The target is a bacterial lipocalin-like domain-containing protein; the sequence shown may be one domain of it. The binding site is a stretch of β-sheet and its neighbouring loops, where hydrophobic side chains lie among polar and charged ones.

Target sequence: MKRITHLTGISLLLAVTVLAHPWQKSDFSGTWVLDKDKSFSNGAGFDQTMTITHKNDAFKIEAKQKTARGEQAITEEFTLDGKVSEYNPPQPPNARGKRTASWLPNGRTILVNDEVSADGKVIRQVSRKMTLSADGKTLTVDLFIDDSRGSFESKRIYNRAG

Starting design, a 92-residue helical minibinder: SAKEEMRGLLRIFYQAYLQVTEESPEEEKERVRRTFRSAAEEIERILERAGDERERRAAREYGRQHKRLLKSLADLFNVPRELREIVDRLIE

A model of the two together, with the target as the first chain:
Amino acid sequence: MKRITHLTGISLLLAVTVLAHPWQKSDFSGTWVLDKDKSFSNGAGFDQTMTITHKNDAFKIEAKQKTARGEQAITEEFTLDGKVSEYNPPQPPNARGKRTASWLPNGRTILVNDEVSADGKVIRQVSRKMTLSADGKTLTVDLFIDDSRGSFESKRIYNRAG
Amino acid sequence: SAKEEMRGLLRIFYQAYLQVTEESPEEEKERVRRTFRSAAEEIERILERAGDERERRAAREYGRQHKRLLKSLADLFNVPRELREIVDRLIE
């Protein structure tokens, strides 16, 4: 009698062990309003309201950002699978963006990294650490930007609307 | 330059911070505390190596622009008070 039967039993036990300890993925969906009093920035603009649609690994952010020219709408879509996706940033012309987005192992934090290139050279790197509070009412975005002007940081606190 | 060295150092520390959460194992939190100490000590060396006062002042200003986040990180990871004071002194 071959030892294959015993290996099959061992594999089943390991599969059960993995299934018994899954961490739960939080739902970031909602309309999020910036709490200016709890937030800070030393260079980055502000997203006053951010609407997130989050289904499984699909993640969509619709934000309104105040600029000197008024409010501008920004939409981002990506997948929380850690794989590189590409996009075309609006500025500068001919720029290409590469993004990764993945869960940290607490089930309520995601890390989004963007790398923007133009003319074969990386011109901007952006890291976003997005953390949902345990009660689901607060969203924290730690933002770090590194570009030709230097590095800039922001901590943005959002409250769930309604 | 001292400013460029400061920028590189703060970026390294930021990347370490971004990977850690409240639920991270204590070993990972302690690694971030050691990185914080190493960065604080390197800041002092960067300022000592600056070629002139203008260069030193530019490096301090760069550090000061990140002071609020550095304080938030120190609080989150319960960094010892003396280490926190070193960073505050060096970037004031």

None of these binders has been made or tested, so every structure and outcome is computed rather than measured.

At the start, the binder's first helix lies across target Lys129, Asp142, Phe144 and Asp146. The following loop meets target Asn106 and Arg108, and the third helix covers target Ser151 and Glu153. Each variant makes one swap in the running best, initially the starting design.

## Variant 1: Arg7Ile

Q: Binder Arg7, in the first helix, forms a salt bridge with target Asp146, hydrogen-bonds to the backbone of target Asp147 and rests against target Gly150. What does Arg7Ile do?

A: The modelled interface deteriorates, so Arg7 stays. The variant cannot be placed reliably, leaving its contacts unknown. Isoleucine presumably lacks the reach and charge that suit this acidic spot.

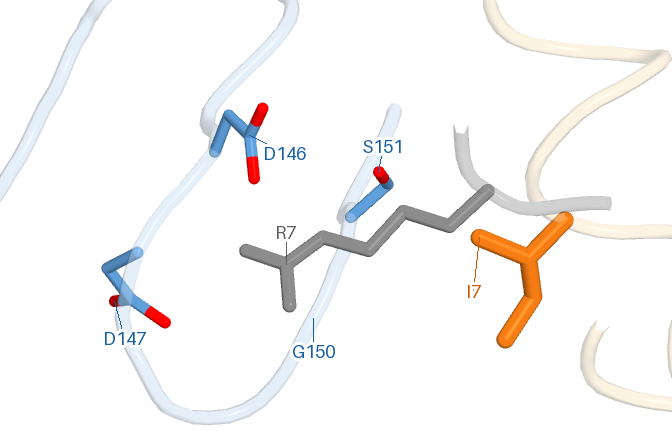
Arg7Ile, with the old side chain gray, the new one orange, and target Asp146, Asp147, Gly150 and Ser151 blue. Throughout, dashed lines are the polar contacts of just the one model drawn; the text counts only contacts that most of the models share.

## Variant 2: Tyr14Gln

Q: Tyr14, in the binder's first helix, lies against target Phe144 and Glu153 and hydrogen-bonds to the latter. How does Tyr14Gln fare?

A: The modelled interface improves, and this becomes the running best. Gln14 keeps only the contact with target Phe144. That ring loses binder Arg11 but gains binder Tyr17 and Leu18, and the leucine also reaches target Ser127. A slimmer side chain may let its neighbours settle closer to the sheet.

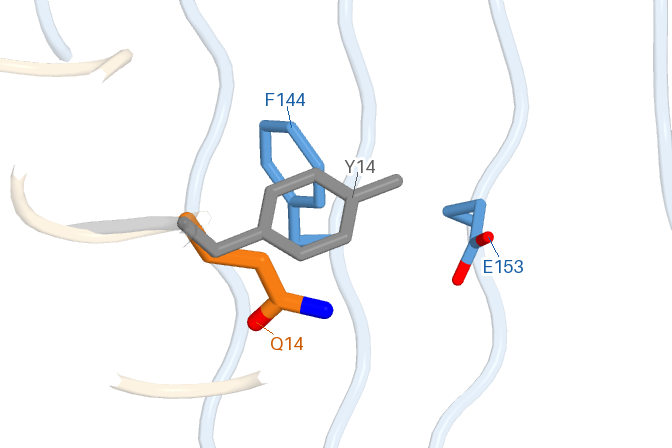
Tyr14Gln beside target Phe144 and Glu153.

## Variant 3: Tyr17Val

Q: Binder Tyr17, a turn further along, sits against target Lys129, Asp142 and Phe144. It hydrogen-bonds to the aspartate and, through backbone, to the lysine. What follows from Tyr17Val?

A: The modelled interface deteriorates sharply, and the swap is dropped. Val17 only grazes target Lys129, and the binder shifts. Valine is probably too short to fill the space, and it has no hydroxyl to offer the aspartate.

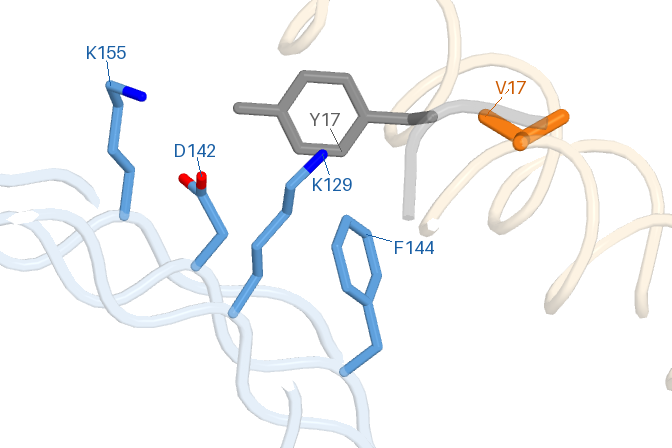
Tyr17Val with target Lys129, Asp142, Phe144 and Lys155.

## Variant 4: Arg11Lys

Q: In the running best, Arg11 of the first helix hydrogen-bonds to target Gln125. What happens with Arg11Lys?

A: The modelled interface holds about level, and Arg11 remains. Lys11 forms a salt bridge with target Asp146 instead, apparently trading one polar contact for another of similar worth.

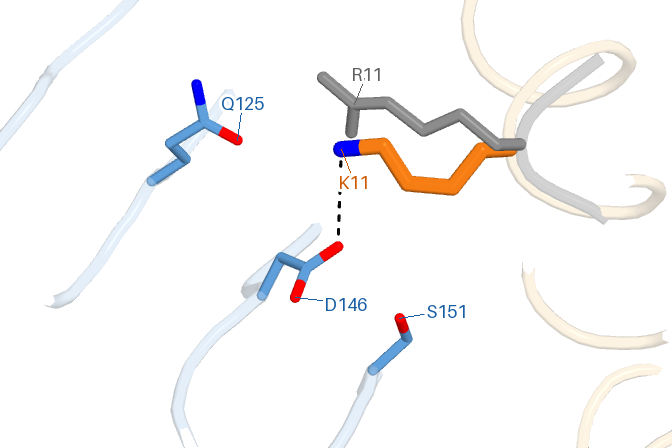
Arg11Lys near target Gln125, Asp146 and Ser151, with the old binder laid onto the new pose.

## Variant 5: Arg11Glu

Q: Arg11Glu reverses the charge of that same binder residue, the partner of target Gln125. What is the effect?

A: Little changes in the modelled interface overall, so the running best stands. Glu11 sits near the like charge of target Asp146, and binder Arg7 loses its hydrogen bond to the backbone of target Asp147. These contacts do not explain the tolerance, though water may screen the repulsion.

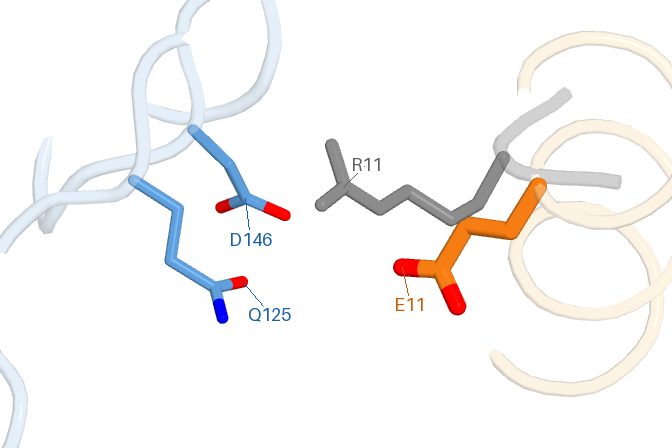
Arg11Glu with target Gln125 and Asp146.

## Variant 6: Ile43Ala

Q: Ile43, in the binder's second helix, has no lasting contact with the target. What comes of Ile43Ala?

A: The swap improves the modelled interface and is carried forward. Ala43 has no lasting contact either, but new hydrogen bonds join binder Gln14 to target Ser151, binder Tyr17 to target Lys155, and binder His66 to the backbone of target Ser151. The smaller residue may act indirectly, letting the helices adjust.

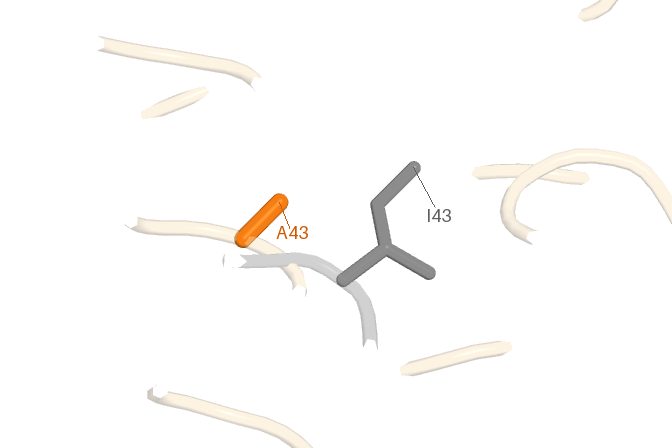
Ile43Ala, with no target residue near enough to draw.

## Variant 7: Glu23Gln

Q: Binder Glu23, in the loop after the first helix, touches and hydrogen-bonds to target Asn106 and forms a salt bridge with target Arg108. How does Glu23Gln compare?

A: The modelled interface deteriorates, and Glu23 is retained. Gln23 preserves the contacts with target Asn106 but loses the salt bridge. Since the side chains are similar in shape, the missing charge is the likely cause.

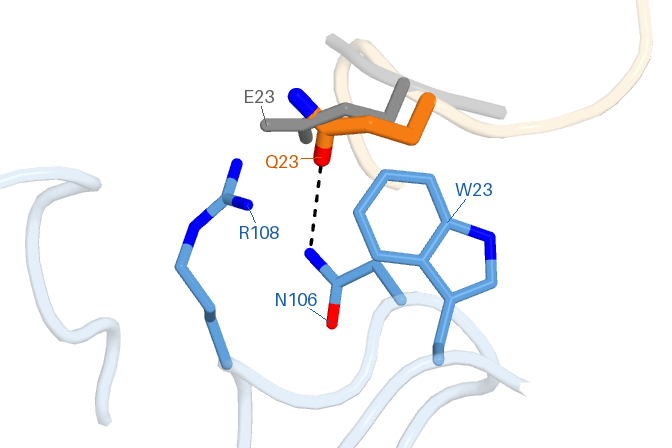
Glu23Gln among target Trp23, Asn106 and Arg108.

## Variant 8: His66Lys

Q: His66, in the binder's third helix, lies against target Ser151, Phe152 and Glu153, hydrogen-bonding to the serine and the glutamate. What does His66Lys bring?

A: With lysine the modelled interface deteriorates, so the swap is set aside. Lys66 touches only target Ser151, and the hydrogen bonds from binder Gln14 to that serine and from binder Tyr17 to target Lys155 disappear. Lysine forms no salt bridge with target Glu153, so its charge may be poorly accommodated.

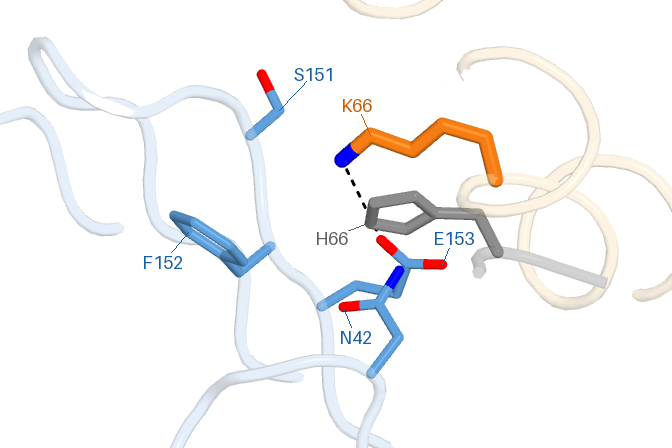
His66Lys with target Asn42, Ser151, Phe152 and Glu153.

## Variant 9: His66Met

Q: Binder His66 thus still meets target Ser151, Phe152 and Glu153. What about His66Met?

A: The modelled interface improves greatly, giving a new running best. Met66 makes no lasting target contact. Instead, binder Gln65 hydrogen-bonds to the backbone of target Ser151, and binder Gln65 and Arg68 lean on target Glu153. The hydrogen bonds from binder Gln14 and Tyr17 that lysine disrupts vanish here too, as does a backbone bond between binder Gln65 and target Asn42. A flexible, uncharged residue may let the third helix seat better, outweighing these losses.

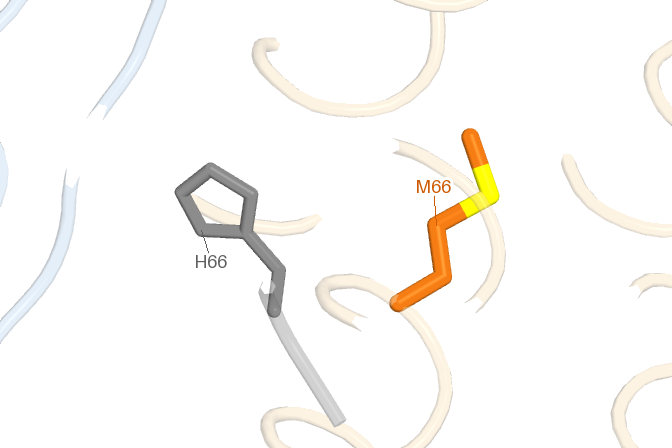
His66Met, with the old binder laid onto the new pose and no target residue near enough to draw.

## Variant 10: Arg11Asn

Q: Binder Arg11 now has both a hydrogen bond to target Gln125 and a salt bridge with target Asp146. Where does Arg11Asn lead?

A: The modelled interface fares much as before, and the swap is not adopted. Asn11 has no stable target contact, which suggests that arginine's interactions here add little over being solvated by water.

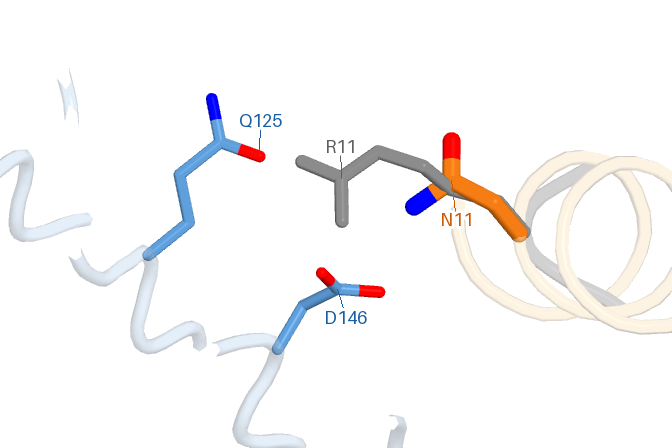
Arg11Asn with target Gln125 and Asp146.

## Variant 11: Glu61Lys

Q: Glu61, in the binder's third helix, just brushes target Asn42. Does Glu61Lys alter the prediction?

A: The modelled interface neither gains nor loses appreciably, so Glu61 stays. Lys61 only skims target Ser151 and Phe152, and is probably too peripheral for its charge to matter.

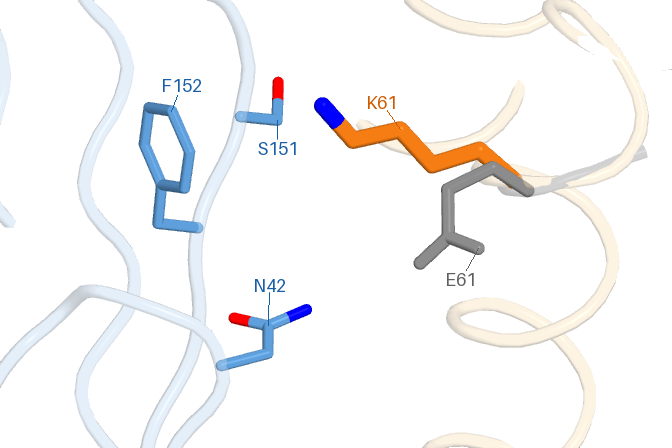
Glu61Lys near target Asn42, Ser151 and Phe152.

## Variant 12: Val20Tyr

Q: Binder Val20, in the loop after the first helix, makes a backbone hydrogen bond to target Lys129. What results from Val20Tyr?

A: The modelled interface deteriorates, and valine is kept. Tyr20 makes the same bond, so the contacts do not explain the result. The bulky ring may fit the loop poorly.

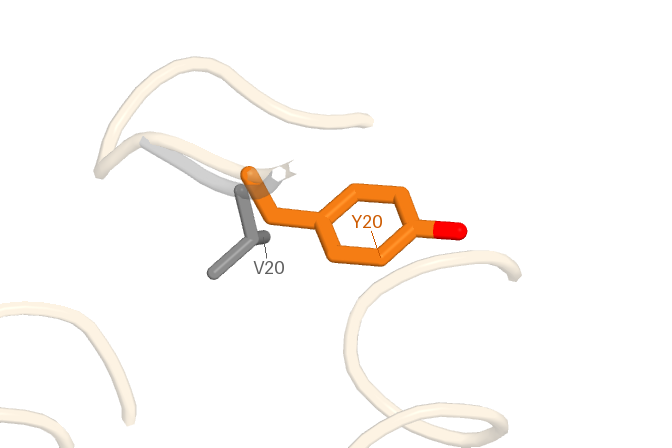
Val20Tyr, with no target residue close enough to show.

## Variant 13: Thr21Val

Q: Next in the binder's loop, Thr21 nestles against target Leu104 and Asn106. How does Thr21Val turn out?

A: The modelled interface deteriorates severely, leaving the running best unchanged. No dependable placement emerges from which to read contacts. Valine has nearly threonine's shape with a methyl in place of the hydroxyl, so that polar group may help the loop hold its conformation.

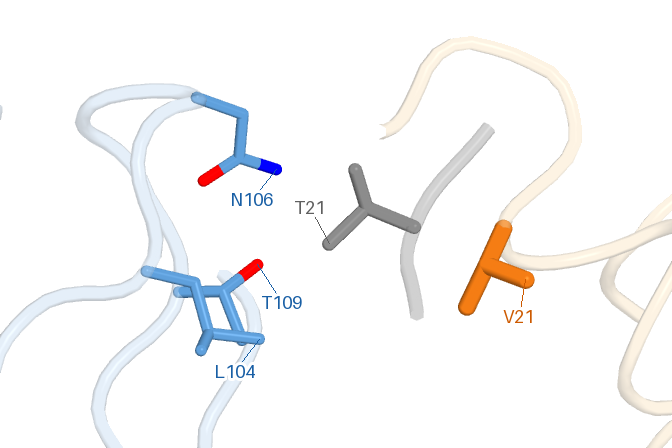
Thr21Val laid onto the earlier design's pose, beside target Leu104, Asn106 and Thr109.

## Variant 14: Leu10Asn

Q: Leu10, in the binder's first helix, makes glancing contact with target Ser151. What does Leu10Asn change?

A: The modelled interface comes out about even, and Leu10 remains. Asn10 is just as marginal a contact, which may explain the tolerance. Binder Tyr62 gains a hydrogen bond to the backbone of target Ser151, without evident benefit.

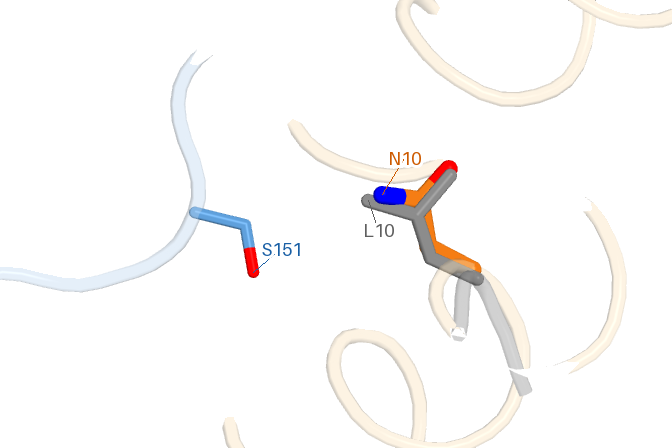
Leu10Asn beside target Ser151.

## Variant 15: Gln15Glu

Q: Binder Gln15, also in the first helix, lightly touches target Ser127. What happens with Gln15Glu?

A: The modelled interface is essentially unchanged, and the swap is not kept. Glu15 has no persistent target contact, so its charge probably faces solvent.

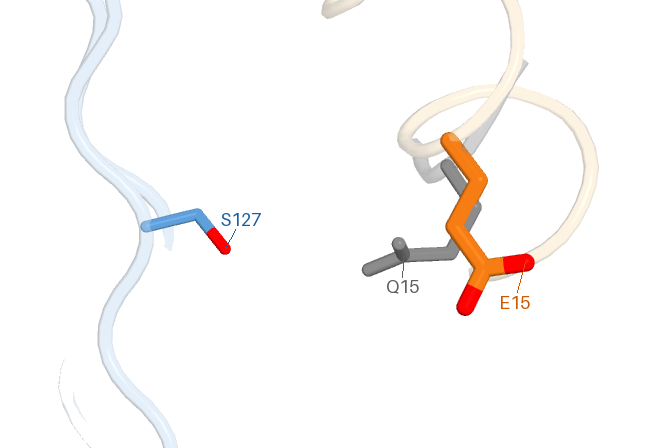
Gln15Glu near target Ser127.

## What the target wants

The best design overall is Tyr14Gln/Ile43Ala/His66Met. Its interface is confidently predicted and greatly improved over the start.

Final sequence: SAKEEMRGLLRIFQQAYLQVTEESPEEEKERVRRTFRSAAEEAERILERAGDERERRAAREYGRQMKRLLKSLADLFNVPRELREIVDRLIE

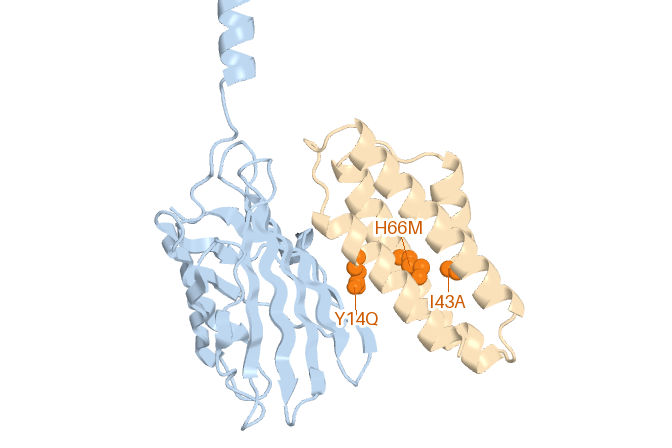
The final complex, with the target pale blue, the binder pale orange and the Tyr14Gln/Ile43Ala/His66Met side chains as orange spheres.

In the binder's first helix, the predictions favor arginine at position 7 for target Asp146 and tyrosine at 17 for target Lys129, Asp142 and Phe144. In the binder's loop, they favor compact valine at 20, threonine at 21 and a negative charge at 23 facing target Arg108. Binder Leu18 and Leu69 add hydrophobic contact with target Phe144, while binder Glu22 and Arg68 pair with target Arg108 and Glu153 respectively, though no swap tests these positions.

The predictions also prefer glutamine to tyrosine at binder position 14, alanine to isoleucine at 43, and methionine to histidine at 66, each perhaps helping other residues fit. Binder positions 10, 11, 15 and 61 tolerate the swaps tried. The changes to avoid in the binder are short hydrophobic residues at 7 and 17, a bulky ring at 20, loss of the hydroxyl at 21 or the charge at 23, and lysine at 66.